Student: The target is a type II toxin-antitoxin system HicB family antitoxin from an unclassified Moraxella: MTNTMTINDHEAIITFDSEIGLFYGEFIGLNGSAGFYGDSTDDLYEQGALSLHRFLEVCSEQGINPYQS

The starting binder is an antibody Fv: VH: QVQLVQSGAEVKKPGASVKVSCKASGYNFDDGFFSWVRQAPGQGIEWMGWIDPAIDRTNYAQKVQGRVTMTTDRSTSTAYMDLRSLRSDDTAVYYCARRLLLSRYLDEAESYRSVWGQGTTVTVSS VL: DVVMTQSPLSLPVTLGQPASISCRSSQSLVSSDGNNALNWFQQRPGQSPRRLIYKASNRLSGVPDRFSGSGSGTDFTLKISRVEAEDVGFYYCMQALDGTVTFGGGTKVEIK

Modelled complex:
């Protein structure tokens, strides 16, 4: 079963990382990579929101469409 | 491709400090953890810690807690490991390592593959 | 602190025969989603370590299928079904529960 979370209207896939012992989230549907790590559901929401914000901010600054290449 | 190039060998006296650098290229610097390990001559692998450069979150091995600081410098794409109050049993080869940042939902197994620095020999002797 | 105990420390094996390496942790390595925070590494002479197995039993790409990992909780095993000359070197288990990492002491595999 694939774990997913919705963070600020964006879907992320959540997987356990056996090297770090944390959960790794990665947003889907973006024109680039926006990943994050967390140790709980609350941590994942917080880190995911920050990761998404940073990604969208960079796209805006560089004139890049965050959803299309 | 992704490369990790470490600083050169160091010879130090007990009580001194050493700062090992690990320059990353061919890679988004904020994507993924830098892990640091060491290996003393004829010994096994010892984990020292990791740092998440996106938020400067660190986790250190208990054995070196209080003597180690891991930092990053985004402007030079470089990770650092600073080990203080050196002892003779800190003599080792120090390695940095990172994962390739591939989408895990497409190929989880490949996402566990790492790139390693060439190693930095630190010798602590009086 | 999670203590990792590997056995044997030295494993001389006849070429073409199986090898089995044990790793035991002082506490369960099962994460909240049911995965084991256990990895196996190989270090050939003069080389950097490489990961063979993640999540206790999953092989990385390019790792021959003669390597298999098994176990859950506190007891784990790495098996090599038919040892080849290129398999000589050290093998380490590694736990990563709760973000802290511990390697086992290592097992030297050599051809006798």
């Amino acid at each position: 079963m694939t774990n997913t979370m919705t963070i600020n209207d964006h879907e992320a896939i959540i997987t356990f990382d056996s090297e770090i012992g944390l959960f790794y989230g990665e947003f889907i549907g973006l024109n680039g990579s926006a990943g994050f790590y967390g140790d709980s559901t609350d941590d994942l929401y917080e880190q995911g929101a920050l990761s998404l914000h940073r990604f969208l901010e960079v796209c805006s600054e560089q004139g890049i469409n965050p959803y299309q290449s | 491709q992704v490369q990790l190039v470490q600083s050169g060998a160091e010879v130090k006296k007990p009580g001194a400090s050493v700062k090992v650098s690990c320059k990353a290229s061919g890679y988004n610097f904020d994507d993924g953890f830098f892990s640091w390990v060491r290996q003393a001559p004829g010994q096994g692998i010892e984990w020292m810690g990791w740092i998440d450069p996106a938020i400067d979150r660190t986790n250190y091995a208990q054995k070196v807690q209080g003597r180690v600081t891991m930092t990053t410098d985004r402007s030079t794409s470089t990770a650092y490991m600073d080990l203080r109050s050196l002892r003779s049993d800190d003599t080792a080869v120090y390695y940095c390592a990172r994962r390739l940042l591939l989408s895990r939902y497409l190929d989880e197994a490949e996402s566990y593959r790492s790139v390693w620095g060439q190693g930095t020999t630190v010798t602590v002797s009086s | 602190d999670v203590v990792m105990t590997q056995s044997p420390l030295s494993l001389p094996v006849t070429l073409g025969q199986p090898a089995s390496i044990s790793c035991r942790s002082s506490q369960s390595l099962v994460s909240s989603d049911g995965n084991n925070a256990l990895n196996w590494f190989q270090q050939r002479p003069g080389q950097s370590p490489r990961r063979l197995i993640y999540k206790a039993s999953n092989r990385l790409s390019g790792v021959p299928d003669r390597f298999s990992g098994s176990g859950s909780g506190t007891d784990f095993t790495l098996k090599i079904s038919r040892v080849e000359a290129e398999d000589v070197g050290f093998y380490y288990c590694m736990q990563a529960l709760d973000g802290t990492v511990t390697f086992g002491g290592g097992t030297k595999v050599e051809i006798k």

Where do they meet?

Tutor: Mainly at the target's S18–I20 loop and nearby strands, where acidic D17 and E19 lie among F16, L22, Y24 and Y37. All structures and binding effects here are computed, not measured. Binder residues carry VH or VL and are numbered sequentially along each chain; unprefixed residues are the target's.

Student: VH S35 grazes E19, VH Y112 hydrogen-bonds to the F16 and S18 backbone, and VL D33 rests against F23. True or false: VH S35G/VH Y112G/VL D33S weakens binding.

Tutor: True, predicted binding is far weaker. No reliable pose emerges. Losing the tyrosine's hydrogen bonds may contribute, as may the glycines' flexibility.

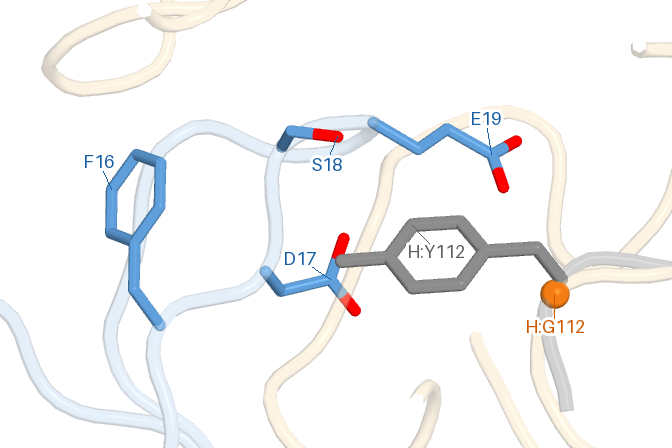
VH Y112G on the earlier pose, with the old side chain gray, the new residue orange and target F16–E19 blue. Dashes in these pictures mark polar contacts in a single prediction; the text goes by what most predictions agree on, which may be fewer bonds.

Student: VL L97, in CDR-L3, has no lasting target contact. What happens with VL L97I?

Tutor: Predicted binding improves, and this mutant becomes the running best. Isoleucine makes no lasting contact either, so contacts don't explain the gain.

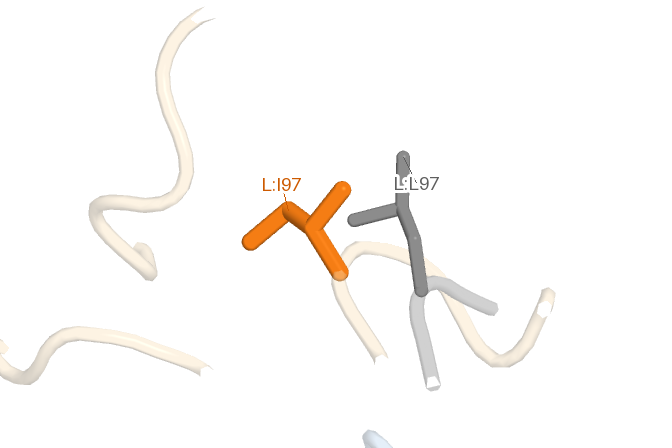
VL L97I, with no target residue near enough to draw.

Student: VH F33 lies against I20, L22 and Y37, VH S103 hydrogen-bonds to E26, and VL K55 to F16 and S18. Does VH F33L/VH S103H/VL K55L make association less stable?

Tutor: Yes, much less stable in the model. The pose shifts: VH L33 keeps only Y37, VH H103 disengages, and VL L55 merely leans on S18. Reduced hydrophobic cover and lost hydrogen bonds could both matter.

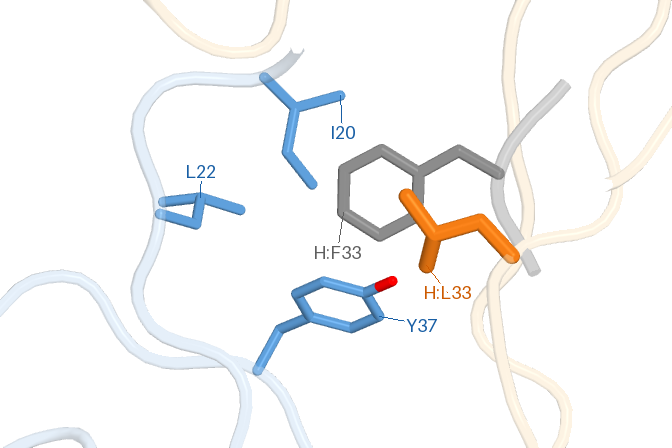
VH F33L with target I20, L22 and Y37.

Student: Framework residue VL Y54 only brushes S18. Which way does VL Y54L shift affinity?

Tutor: Downward; predicted affinity drops sharply. Leucine still brushes S18, but the pose moves and VH R104 loses D17 and Y24. The tyrosine may support the binding loops.

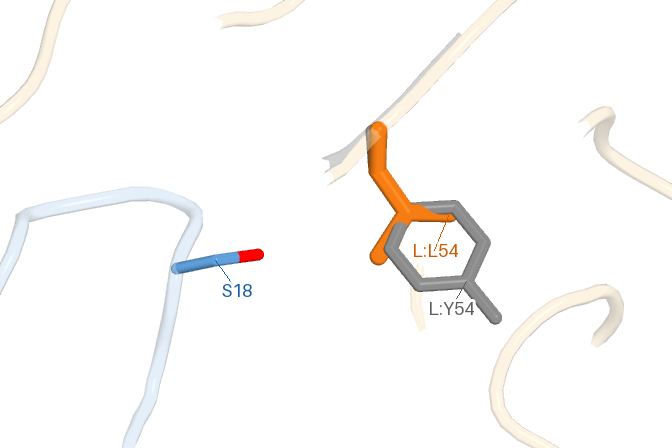
VL Y54L with target S18, on the new pose.

Student: VH R104 salt-bridges D17 and contacts Y24, E26 and Y37. VH S114 grazes E19, and VL S31 meets F16. Weaker or stronger: VH R104Y/VH S114R/VL S31T?

Tutor: Far weaker, by prediction, with no dependable pose. Tyrosine cannot replace that salt bridge, which is one possible cause.

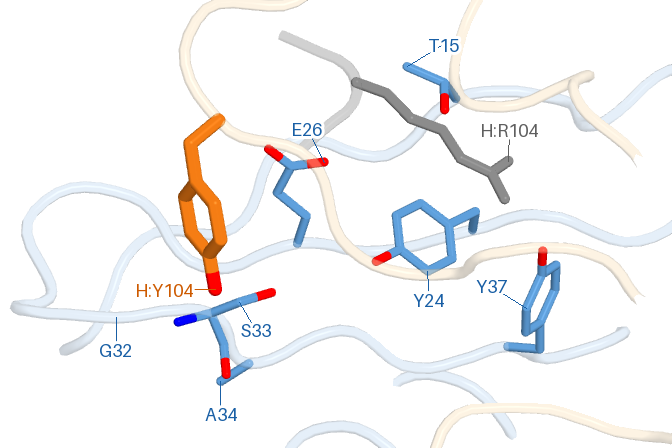
VH R104Y on the earlier pose, near target Y24, E26 and Y37.

Student: VH Y112 bonds to the F16 and S18 backbone, while VL L38 and VL Y54 skim S18. True or false: VH Y112R/VL L38F/VL Y54F weakens binding.

Tutor: True, computed binding is much weaker. The placement is too uncertain for contacts to explain why.

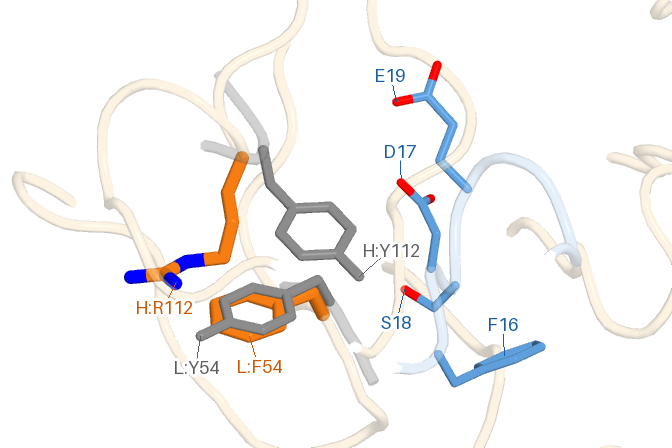
VH Y112R/VL Y54F on the earlier pose, with target F16–E19.

Student: VH R57 salt-bridges D43, VH L101 has no steady partner, and VL N35 touches F16. What happens with VH R57I/VH L101R/VL N35L?

Tutor: Predicted binding gets far weaker. VH R101 reaches Y24 and Y37, but VH I57 only grazes L22, VL L35 leaves F16, and VH R104 loses D17. The lost salt bridges plausibly outweigh the gains.

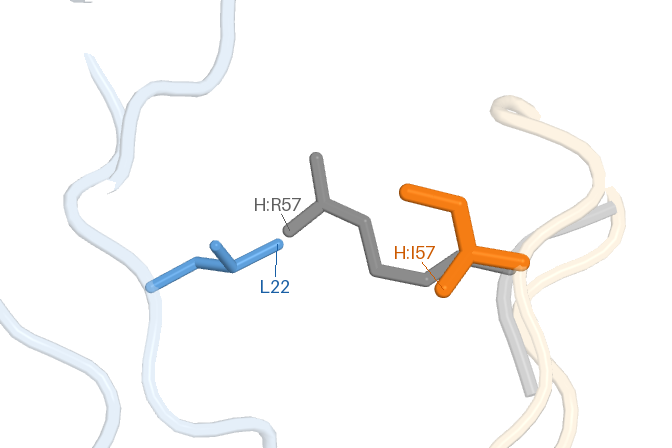
VH R57I with target L22, on the new pose.

Student: VH F33 covers I20, L22 and Y37, VH L101 lacks steady contact, and VL N39 hydrogen-bonds to S18. Does VH F33L/VH L101Y/VL N39P destabilize association?

Tutor: Yes, greatly, in the prediction. VH Y101 meets Y24 and Y37, but VH L33 drops L22, VL P39 trades S18 for E19, and VH R104 loses its polar contacts. Proline cannot donate hydrogen bonds, and the tyrosine may crowd out VH R104.

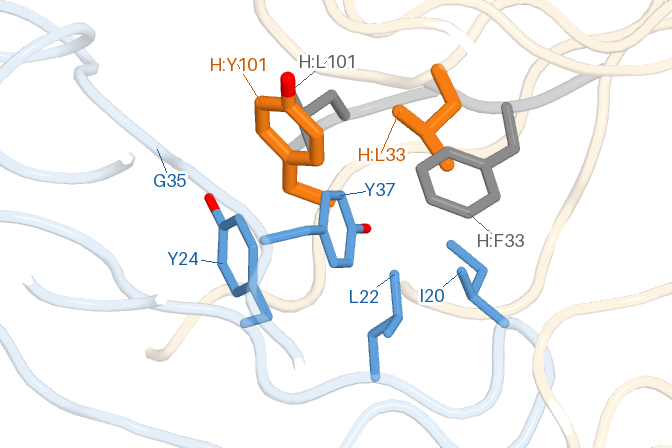
VH F33L/VH L101Y with target I20, L22, Y24 and Y37.

Student: VH I55 skims Q47, VH Y112 bonds to the F16 and S18 backbone, and VL Y54 brushes S18. Predict how VH I55R/VH Y112L/VL Y54F shifts affinity.

Tutor: Steeply downward, as modelled. VH R55 gains G35 and Y37, but VH L112 hardly reaches S18 and E19, and VH R104 loses D17, Y24 and Y37. A looser CDR-H3 grip may be responsible.

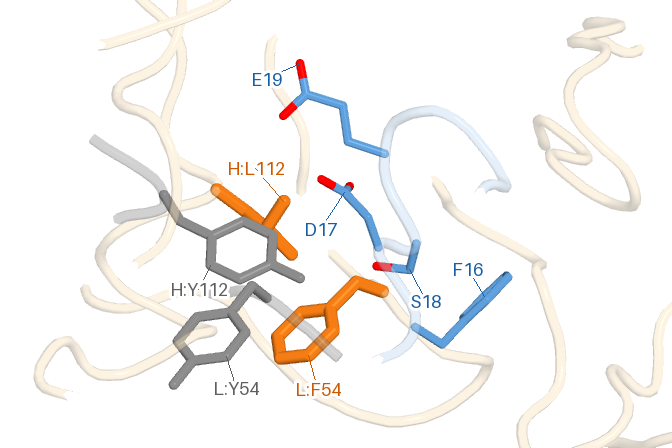
VH Y112L/VL Y54F with target F16–E19.

Student: VH R104 pairs with D17, VL S32 grazes F23, and VL Y54 grazes S18. Weaker or stronger: VH R104E/VL S32L/VL Y54N?

Tutor: Much weaker is the prediction, and no pose is trustworthy. Glutamate near D17 and E26 probably brings repulsion, though its effect isn't isolated.

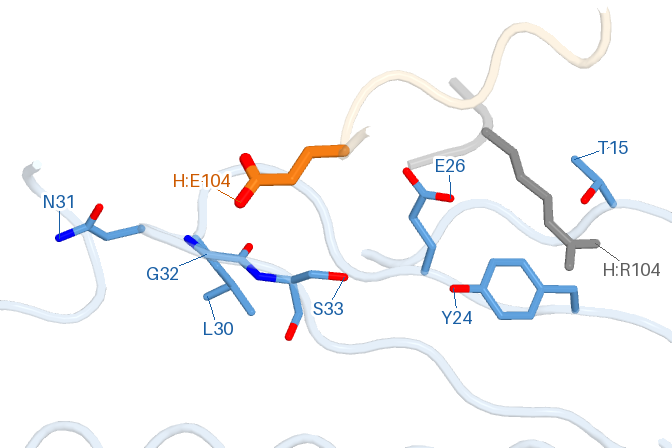
VH R104E on the earlier pose, near target T15, Y24 and E26.

Student: VH L101, in CDR-H3, holds no steady contact. True or false: VH L101A weakens binding.

Tutor: True, predicted binding weakens. Alanine settles against Y24 and Y37, while VH R104 loses both, along with D17. The loop seems to rearrange at the arginine's expense.

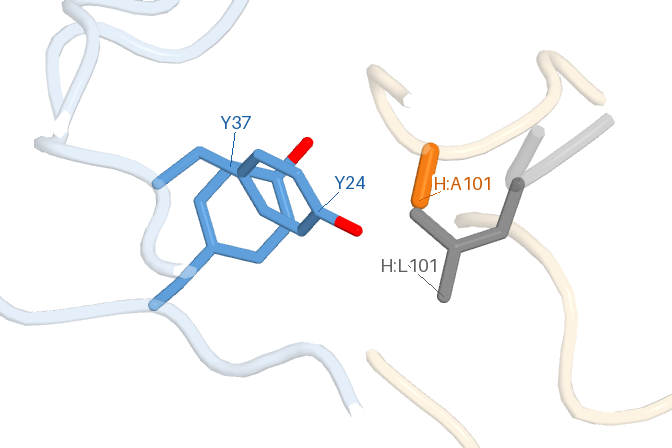
VH L101A with target Y24 and Y37.

Student: VH D52 in CDR-H2 lacks steady contacts, as do VH L101 and VH E108 in CDR-H3. What happens with VH D52Y/VH L101A/VH E108P?

Tutor: Predicted binding improves, making this the running best, with VL L97I retained. In a shifted pose, VH Y52 and VH A101 both press against Y37, while VH P108 has no steady partner. VH R57 gains a D39 salt bridge, VH W50 bonds to the I20 backbone, and VH R99 exchanges E19 for I20. Enclosing Y37 and shedding negative charge may suit this acidic site, but no single mutation can take the credit.

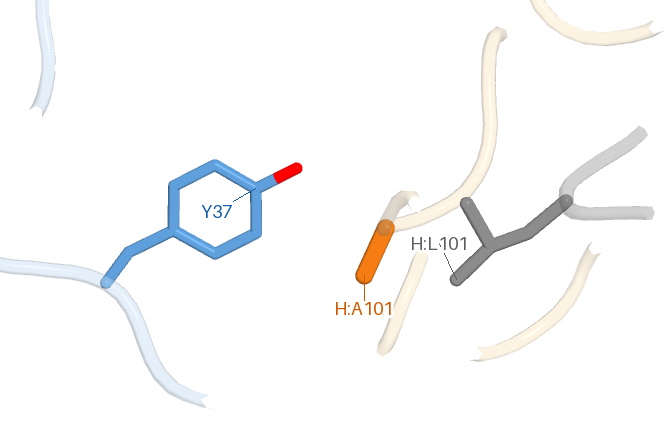
VH L101A with target Y37, on the new pose.

Student: VH N28, in CDR-H1, has no persistent target contact. Does VH N28T make association less stable?

Tutor: Yes, modelled stability falls. Threonine finds no partner either, yet VH R99 loses I20 and Y37, suggesting an indirect effect.

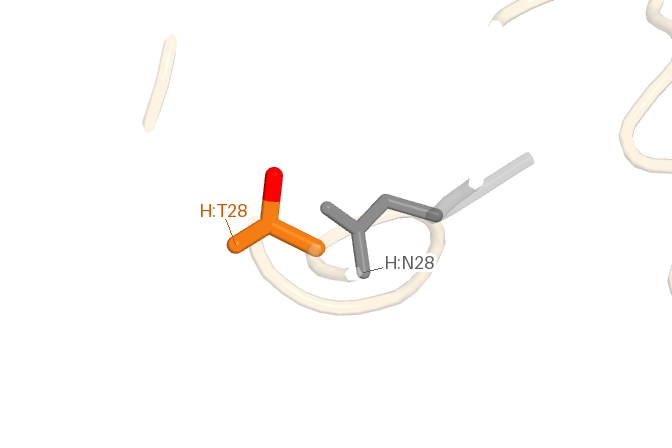
VH N28T, with no target residue near enough to draw.

Student: VH R99 salt-bridges D17, touches I20 and hydrogen-bonds to Y37. VL A37 grazes S18, and VL N39 grazes E19. Which way does VH R99P/VL A37S/VL N39R shift affinity?

Tutor: Expected affinity drops greatly, with no convincing pose. Proline removes the charge facing D17 and may distort CDR-H3, though the VL mutations could contribute.

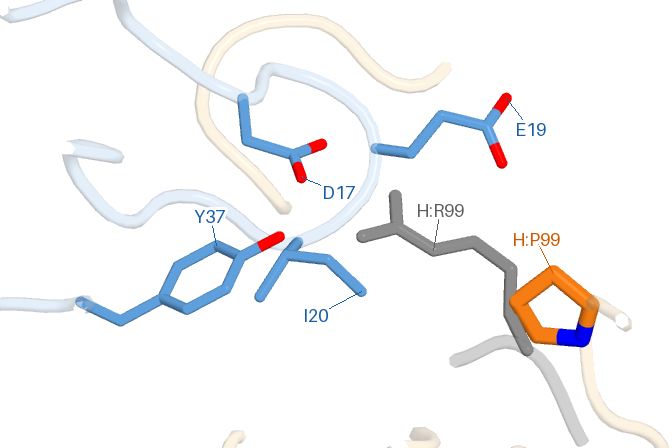
VH R99P on the earlier pose, with target D17, E19, I20 and Y37.

Student: VH S103 sits against Y24 and hydrogen-bonds to it through its own backbone. Weaker or stronger: VH S103D?

Tutor: Weaker, as computed. Aspartate still touches Y24 but loses the bond, and VH F33 slips off Y37. Extra negative charge probably suits this surface poorly.

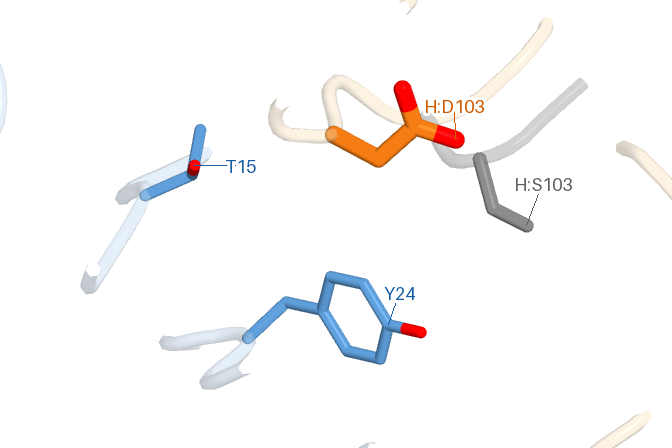
VH S103D with target T15 and Y24, on the new pose.

Student: VH A101 nestles against Y37. True or false: VH A101L weakens binding.

Tutor: True, predicted binding is far weaker. Leucine still meets Y37, but VH F33 loses it, and VH W50 loses L22 and its I20 hydrogen bond. This pose apparently needs a small residue here. Since VH L101A alone was unfavorable, alanine's value seems to depend on VH D52Y, VH E108P or both.

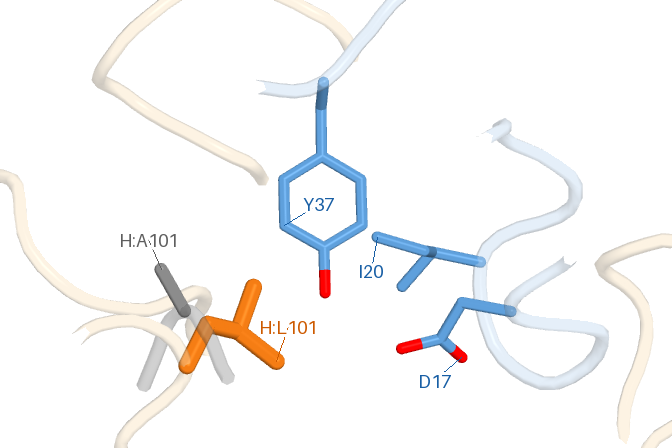
VH A101L with target D17, I20 and Y37.

Student: Which design is best overall?

Tutor: VH D52Y/VH L101A/VH E108P/VL L97I, predicted to bind far better than the start, with a moderately confident interface: VH: QVQLVQSGAEVKKPGASVKVSCKASGYNFDDGFFSWVRQAPGQGIEWMGWIYPAIDRTNYAQKVQGRVTMTTDRSTSTAYMDLRSLRSDDTAVYYCARRLALSRYLDPAESYRSVWGQGTTVTVSS VL: DVVMTQSPLSLPVTLGQPASISCRSSQSLVSSDGNNALNWFQQRPGQSPRRLIYKASNRLSGVPDRFSGSGSGTDFTLKISRVEAEDVGFYYCMQAIDGTVTFGGGTKVEIK

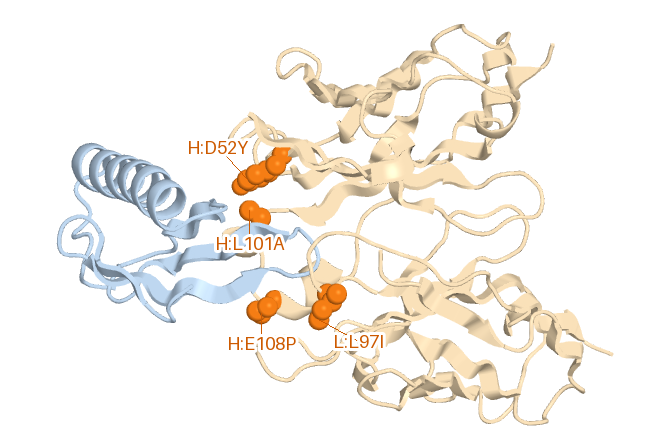
The final complex, with the target pale blue, the binder pale orange and mutated side chains as orange spheres.

Student: What does this target want from a binder?

Tutor: The predictions favor aromatics at VH 33, 50 and 52 over the I20, L22 and Y37 patch, with a small alanine at VH 101 in that setting. They favor arginines facing the acids: VH R57 for D39 and D43, VH R99 for D17, and VL R51 for E19. VH L102 and VH S103 hold Y24, VH Y112 lies against E19, and the backbones of VL A96 and VL G99 bond to S18.

They disfavor aspartate at VH 103, restoring leucine at VH 101, and leucine at VL 54, despite that position's slight contact. Replacing VH R99, VH R104 or VH Y112 also looks risky, although that evidence comes only from combined mutations, and VH R104's contacts belong to the earlier pose.